Designing a minibinder against an Arm DNA-binding domain

The target is an Arm DNA-binding domain-containing protein from Bacteroides, or possibly one domain of it.

Target sequence: MISSVQCNFANKKELIMNELKVTFYLKKNEERADGTMPILGRIRIGKSMVQFSTKVYTIPSLWDVKSGRAVGKSKPAAATNKELDRISLDIHSACKD

The site spans strands and helices. The target's strands offer Leu20, Ile43, Ile45, Val50 and Phe52. One helical stretch presents Glu83, Ile87, Asp90, Ile91, Ala94 and Cys95, and another Leu15, Ile16 and Glu19.

The binder is a helical protein of 80 residues, starting as: SEEEEEEESEEFIREQIRLIVKIAKILYKRFGMDVEEFFKRMAKSMSTEMVIKLIKEMKKNFPDYKEEFEKFLKEVEKRQ

Folding the sequences together gives this model.
């Protein structure tokens, strides 16, 4: 459940990257025939914003925009959130050396 | 001293560039991220000196894009 992690450097000079934040949202108007929609990832690296396809899909009615996660206790919601958490941790692992 | 501060700043900048490229490699390997778009988005917020360093590091780490990054480098250096 890590939605953002700050990459900190000891240097006192201007930072290119002072924050690494990963969030998720649904890509509207790209619903598949089974009713699922693709989840996009958004990465903030300092002042820059980059989007990527997570290749994870969810039912829109399960999606909570504010949290950027699926909600409820269903197996599909839990599986979605587990994969999103793995993605976030993988990306933040770049800060861990 | 100024020499020591310049050395720390250069090392810090080098580490920042490597961190950015490490993230790009993760996104590329796992998600087929658009490497050129990633570079363009990152370069918008960087000085010319930083952009040159990013190009050189990305060229090393994305050999399939070598010619694209060489063209970017020539364009950036020409505008000096």
């Amino acid at each position: 459940m890590i939605s953002s992690v700050q990459c900190n450097f000891a240097n006192k000079k201007e930072l290119i990257m002072n924050e690494l934040k990963v969030t998720f949202y649904l890509k509207k108007n790209e619903e598949r025939a089974d009713g699922t929609m693709p989840i996009l990832g958004r990465i903030r690296i300092g002042k820059s914003m980059v989007q990527f396809s997570t290749k994870v899909y969810t039912i829109p009615s399960l999606w909570d925009v504010k949290s950027g996660r699926a909600v409820g206790k269903s197996k599909p919601a839990a599986a979605t959130n587990k994969e999103l958490d793995r993605i976030s941790l993988d990306i933040h692992s770049a800060c861990k050396d | 001293s100024e020499e020591e501060e310049e050395e720390e700043s250069e090392e810090f900048i080098r580490e920042q560039i490597r961190l950015i490229v490490k993230i790009a490699k993760i996104l590329y390997k796992r998600f087929g991220m658009d490497v050129e778009e990633f570079f363009k988005r990152m370069a918008k917020s960087m000085s010319t000196e930083m952009v040159i360093k990013l190009i050189k590091e990305m060229k090393k780490n994305f050999p399939d894009y070598k010619e694209e990054f060489e063209k970017f480098l020539k364009e950036v250096e020409k505008r000096q």

All structures and outcomes here are predicted by a model, and none is measured. Each design edits the reference, the best binder so far, and is compared with it.

Q: Binder Phe38 and Met42, on helix 2, both rest on target Ile45, and also on target Val50 and Ser48 respectively. What do F38H and M42E do?

A: They are predicted to diminish binding. The pose shifts, and both new residues touch only target Val50. Polar side chains probably cover this hydrophobic strand surface poorly.

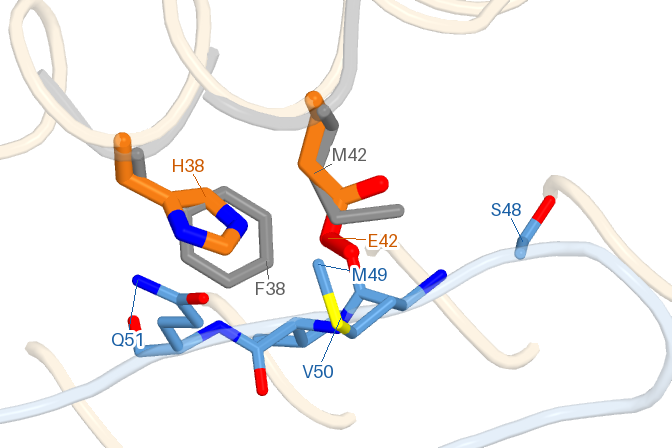
M42E and F38H near target Ser48 and Val50, with the old binder laid onto the new pose; old side chains are gray, new ones orange and target residues blue. Throughout, dashed lines are the polar contacts of just the one model drawn; a bond that most other predictions lack is treated as absent in the text.

Q: On binder helix 1, Glu8 has no steady contact, Phe12 touches target Phe9, Asn11 and Leu15, and Leu27 lies against target Ile43, Phe52 and Ile91. What about E8P, F12Y and L27R?

A: The set is predicted to be very damaging, and no reliable pose emerges. A charged arginine among hydrophobic side chains is a plausible cause, though the other edits may contribute.

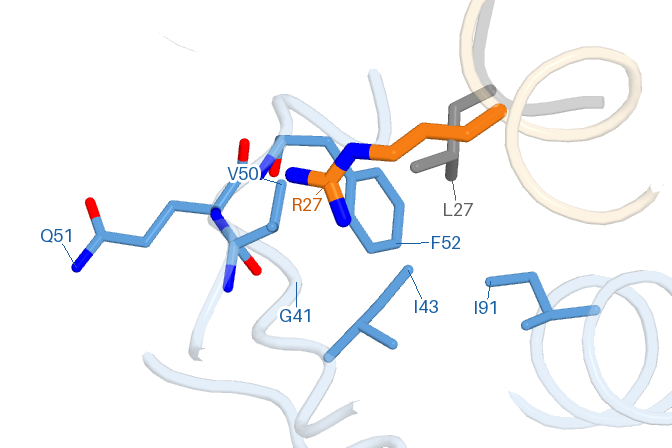
L27R near target Ile43, Phe52 and Ile91, with the variant laid onto the earlier pose.

Q: Binder Glu5 grazes target Lys13, Glu8 is free, and Leu19 meets target Cys7, Met17, Ala94 and Cys95. How do E5P, E8R and L19F fare?

A: They are predicted to be tolerated, leaving the reference in place. Pro5 and Arg8 make no lasting contact, while Phe19 keeps target Ala94 and Cys95 and reaches Leu20 and Ile45. There seems to be room for a larger hydrophobe.

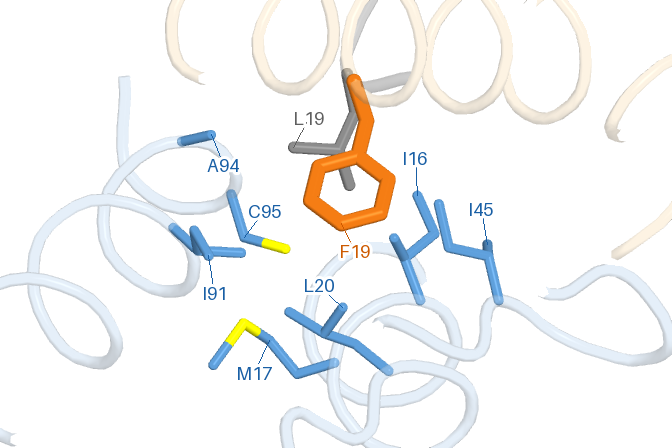
L19F among target Leu20, Ile45, Ala94 and Cys95.

Q: Binder Glu11 on helix 1, and Val51 and Lys53 on helix 3, have no steady target contact. What follows from E11P, V51S and K53M?

A: Predicted affinity increases greatly, and this design becomes the reference. The new residues also stay clear of the target, so their contacts do not explain the gain. Elsewhere, binder Gln16 trades target Ile16 for Asn18, binder Ile20 reaches target Ile45, and binder Met42 adds target Met49. The edits may act through the binder's own shape.

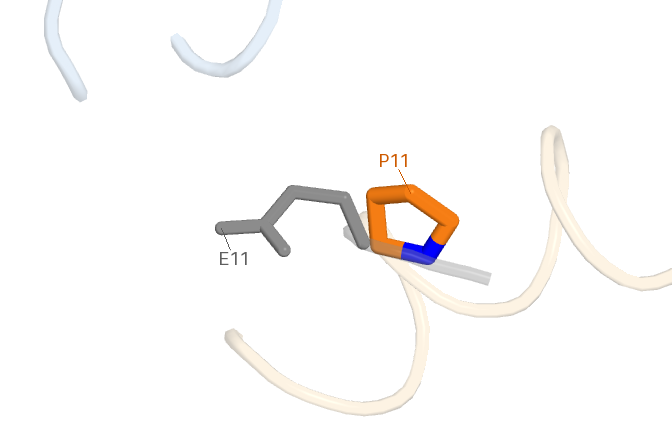
E11P, with the old binder laid onto the new pose and no target residue close enough to draw.

Q: Binder Glu15 touches target Phe9, and binder Ile20 touches target Ile45. Binder Phe31, late in helix 1, covers target Phe52, Thr54 and Ile87. What do E15Q, I20M and F31R bring?

A: The design is inferior by the score. The pose shifts, Gln15 moves to target Lys12, and Met20 adds target Ser48. Arg31 forms a salt bridge with target Glu83 but leaves Phe52 and Thr54, so the ion pair may not repay the lost aromatic packing.

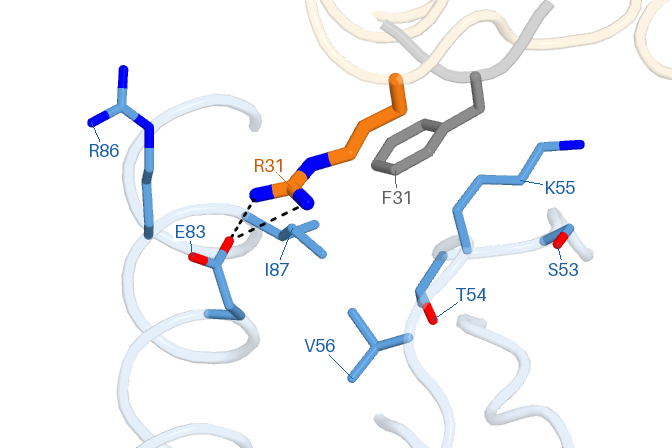
F31R near target Thr54, Glu83 and Ile87.

Q: Binder Phe12 now leans on target Ile16, and binder Lys22 on target Ala94. What happens with F12I and K22W?

A: Predicted affinity decreases. Ile12 only brushes target Lys12 and Ile16, and Trp22 still touches just target Ala94. The smaller residue probably loses packing while the larger finds no new partner.

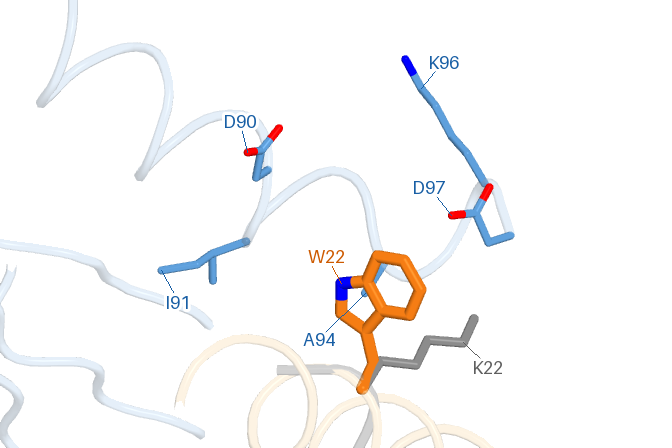
K22W near target Asp90, Ala94 and Asp97.

Q: Binder Leu19 contacts target Cys7 and Ala94, and Phe31 covers target Phe52, Thr54 and Ile87. Binder Met42 lies across target Ile45, Ser48, Met49 and Val50. What of L19F, F31M and M42D?

A: They are predicted to diminish binding sharply, with no dependable pose. L19F appeared in a tolerated design, so suspicion falls more on the lost ring at 31 and on a short acid facing the hydrophobic strands.

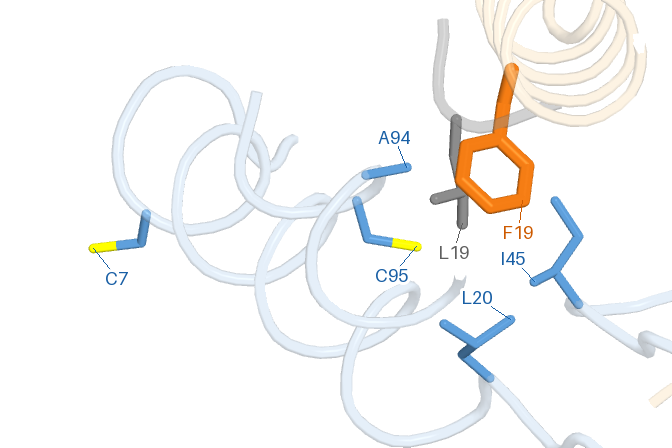
L19F near target Cys7, Leu20, Ala94 and Cys95.

Q: Binder Phe12 touches target Ile16. Binder Arg30 forms salt bridges with target Glu83 and Asp90 and rests on Ile87. How does the binder take F12H and R30D?

A: The pair is predicted to be very harmful. His12 has no steady partner, and Asp30 sits close to target Asp90. Replacing attraction with repulsion likely accounts for much of the loss, though neither edit is tested alone.

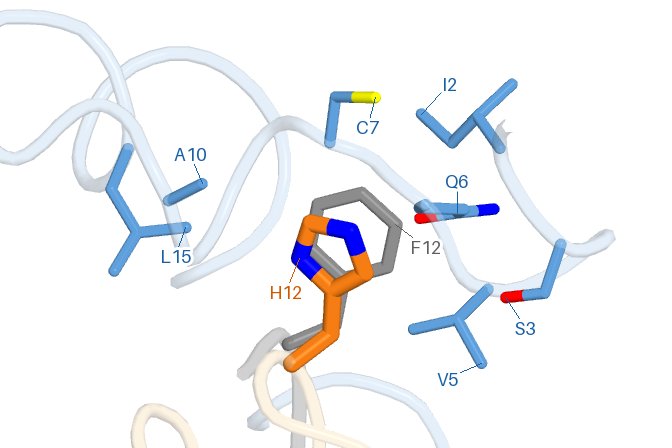
F12H near target Cys7, Ala10 and Leu15.

Q: Binder Phe12 meets target Ile16, Phe31 the patch around target Phe52, and Met42 the strands around target Ile45. What do F12Y, F31M and M42L do there?

A: The design is inferior by the score. Tyr12 keeps target Ile16, and Met31 keeps the patch and adds target Lys55. Leu42 loses target Ile45, Met49 and a backbone hydrogen bond to Ser48. Shape seems to matter as well as hydrophobicity, since leucine has less reach than methionine.

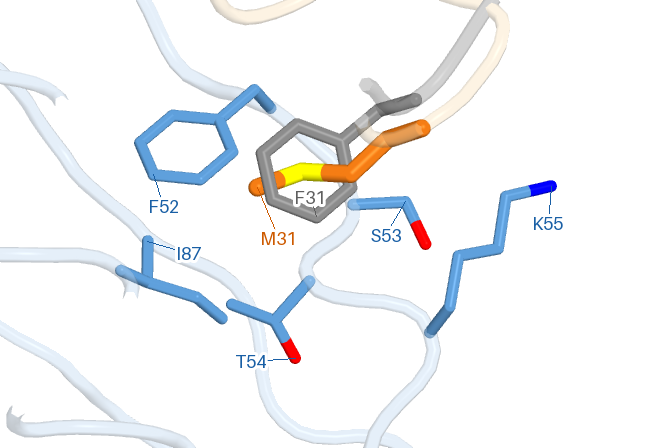
F31M near target Phe52, Thr54, Lys55 and Ile87.

Q: Binder Glu15 touches target Phe9, Ile20 target Ile45, and Phe31 target Phe52, Thr54 and Ile87. Where do E15F, I20E and F31Y lead?

A: Predicted affinity decreases steeply. Phe15 meets target Lys13 and Ile16, and Glu20 sets a charge against target Ile45. Tyr31 leaves target Thr54 and hydrogen-bonds to Asp90, while binder Arg30 loses its bridge to target Glu83. Both the misplaced acid and the disturbed arginine could be costly.

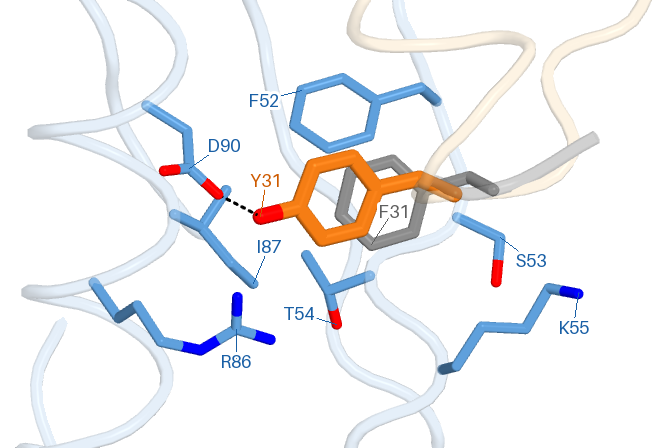
F31Y near target Phe52, Ile87 and Asp90.

Q: Binder Arg30 pairs with target Glu83 and Asp90, and binder Met42 spans target Ile45, Ser48, Met49 and Val50. What comes of R30Y and M42F?

A: They are predicted to be severely damaging. Phe42 keeps the methionine's contacts, whereas Tyr30 merely grazes target Lys55. The missing salt bridges are the likelier cause, which fits the design carrying R30D.

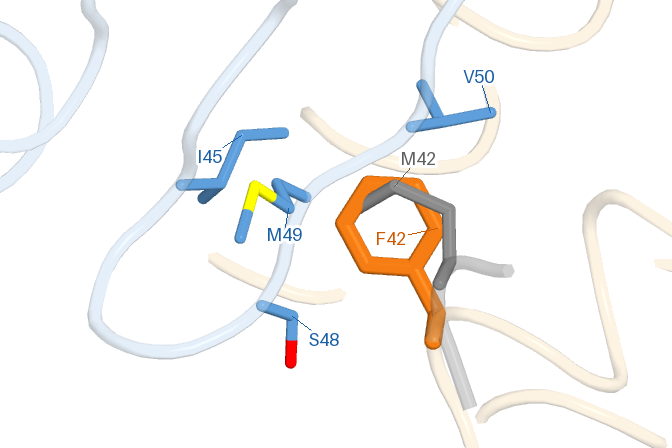
M42F near target Ile45, Ser48, Met49 and Val50.

Q: Binder Gln16 touches target Asn18, and binder Leu27 sits on target Ile43 and Phe52. What is the effect of Q16K and L27V?

A: They are predicted to boost binding, and both pass into the new reference. Lys16 forms a salt bridge with target Glu19, and binder Phe12 gains target Leu15 and Glu19. Val27 only skims target Ile43. The ion pair is the more apparent benefit, but the edits are not separated.

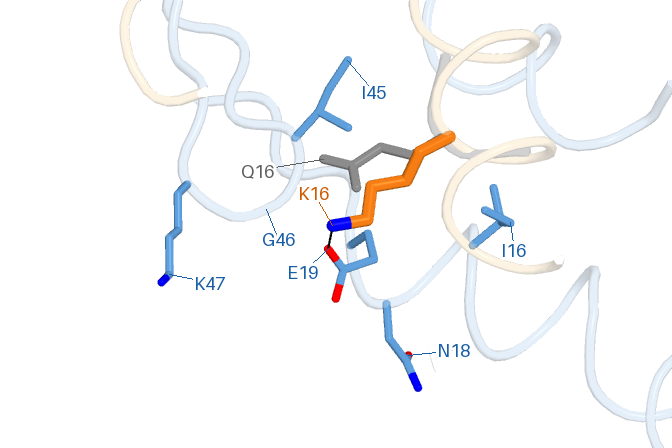
Q16K near target Asn18 and Glu19.

Q: Binder Leu19 nestles against target Leu20, Ala94 and Cys95, and Val27 skims target Ile43. How do L19Y and V27Y compare?

A: The design is far inferior by the score. Tyr19 gains target Ile16 and Ile45 but loses Ala94, Tyr27 touches target Phe52, and binder Ile20 and Ile23 lose contacts. Phenylalanine was accommodated at 19, so the added hydroxyl or the bulk at 27 may be unseating helix 1.

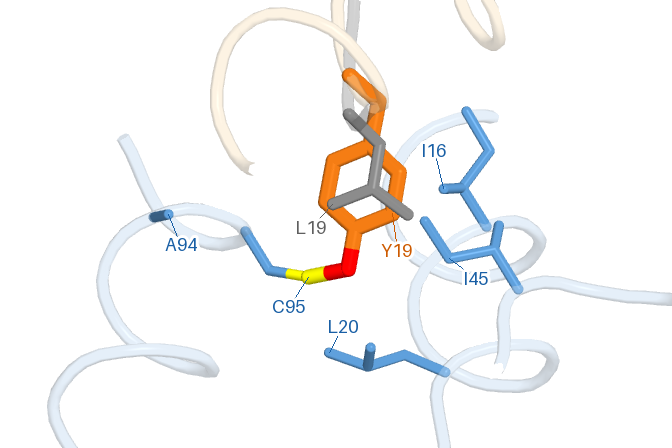
L19Y among target Ile16, Leu20, Ile45 and Cys95.

Q: Binder Glu8 is free, and Phe31 covers target Phe52, Thr54 and Ile87. Binder Ser45, in a loop, hydrogen-bonds to target Ser48 and the backbone of Lys47. What about E8L, F31L and S45G?

A: The set is predicted to be harmful. Leu31 keeps the same partners, but neither Leu8 nor Gly45 holds a contact. Losing the serine's hydrogen bonds is a likely cost, and leucine may fill the patch less fully.

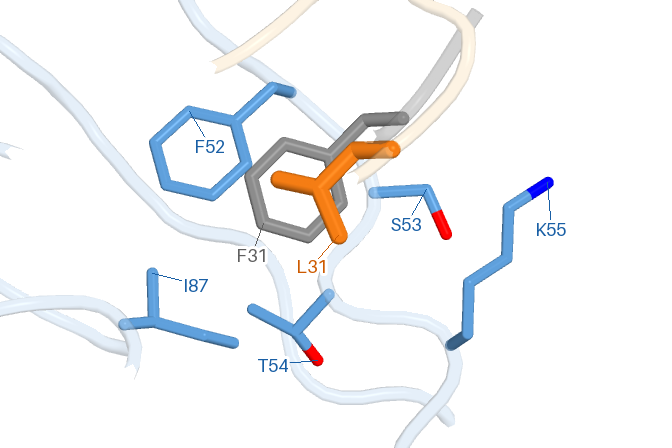
F31L near target Phe52, Thr54 and Ile87.

Q: Binder Glu8 is again free, Lys22 touches target Ala94 and hydrogen-bonds to its backbone, and the loop residue Met33 rests on target Val50. What do E8L, K22R and M33E yield?

A: Predicted affinity decreases. Leu8 stays free, and Arg22 keeps the lysine's contacts and adds target Asp97. Glu33 leaves target Val50 for Phe52 and a hydrogen bond to the Ser53 backbone. That bond may not compensate for bringing an acid onto a hydrophobic surface.

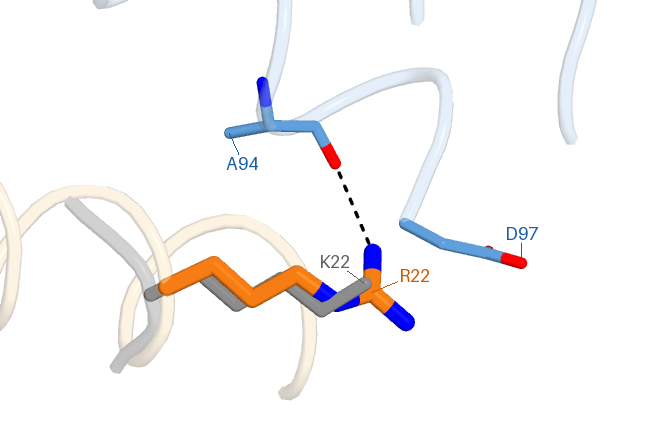
K22R near target Ala94 and Asp97.

Q: Binder Met33 touches target Val50, and Ser45 bonds to target Lys47 and Ser48. What happens when M33E and S45G come together?

A: They are predicted to diminish binding greatly. Glu33 again moves to target Phe52 and Ser53, Gly45 has no steady contact, and binder Leu19 slips off target Leu20 and Ala94. Each edit has appeared in an inferior design, so their costs may add up.

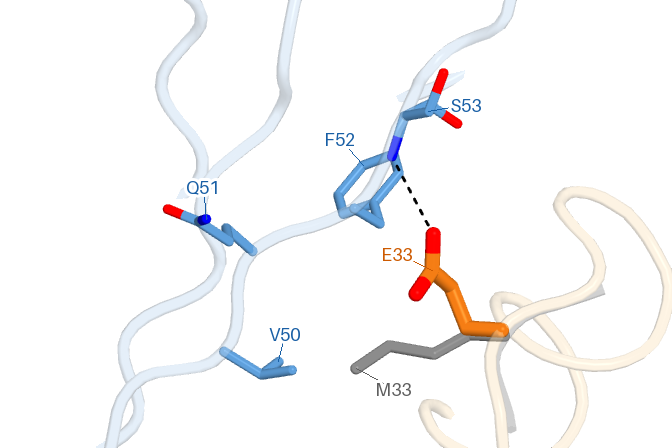
M33E near target Val50, Phe52 and Ser53.

Q: Binder Phe12 lies on target Leu15, Ile16 and Glu19, and binder Glu15 on target Lys12 and Ile16. How do F12Y and E15D turn out?

A: They are predicted to be harmless but bring no gain, so the reference stands. Tyr12 keeps target Leu15 and Ile16 and hydrogen-bonds to Glu19, while Asp15 retains only target Ile16. These conservative swaps may each matter little, or may offset one another.

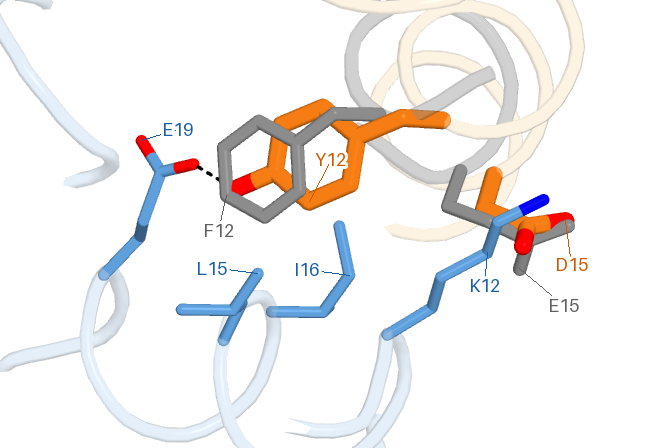
F12Y and E15D near target Lys12, Leu15, Ile16 and Glu19.

The best design overall carries E11P, Q16K, L27V, V51S and K53M. It is far superior to the start by the score, and its interface is predicted with confidence.

Final sequence: SEEEEEEESEPFIREKIRLIVKIAKIVYKRFGMDVEEFFKRMAKSMSTEMSIMLIKEMKKNFPDYKEEFEKFLKEVEKRQ

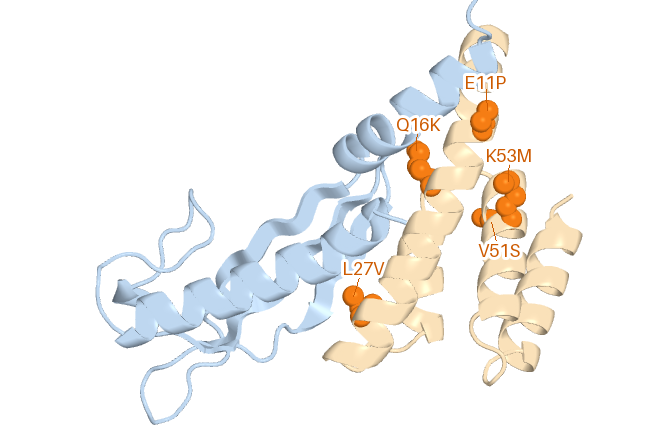
The final complex, with the target pale blue, the binder pale orange and the side chains that differ from the start as orange spheres.

What does this target want? Since the edits came in groups, preferences at single positions are inferences. The predictions favor a hydrophobic face on binder helix 1, with Leu19, Ile20 and Ile23 against the surface formed by target Leu20, Ile43, Ile45, Ile91 and Ala94. They favor a modest hydrophobe at 27, phenylalanine at 31 over target Phe52 and Ile87, and phenylalanine or tyrosine at 12. Binder Met33, Phe38 and Met42 cover target Val50, with Met42 also reaching Ile45.

Around this core, they favor binder Arg30 facing target Glu83 and Asp90, binder Lys16 facing target Glu19, and binder Ser45 bonding to target Lys47 and Ser48. Away from the interface, Pro11, Ser51 and Met53 are worth keeping as a set. The predictions argue against acids at binder positions 20, 33 and 42, arginine or tyrosine at 27, and giving up Arg30 or Phe31.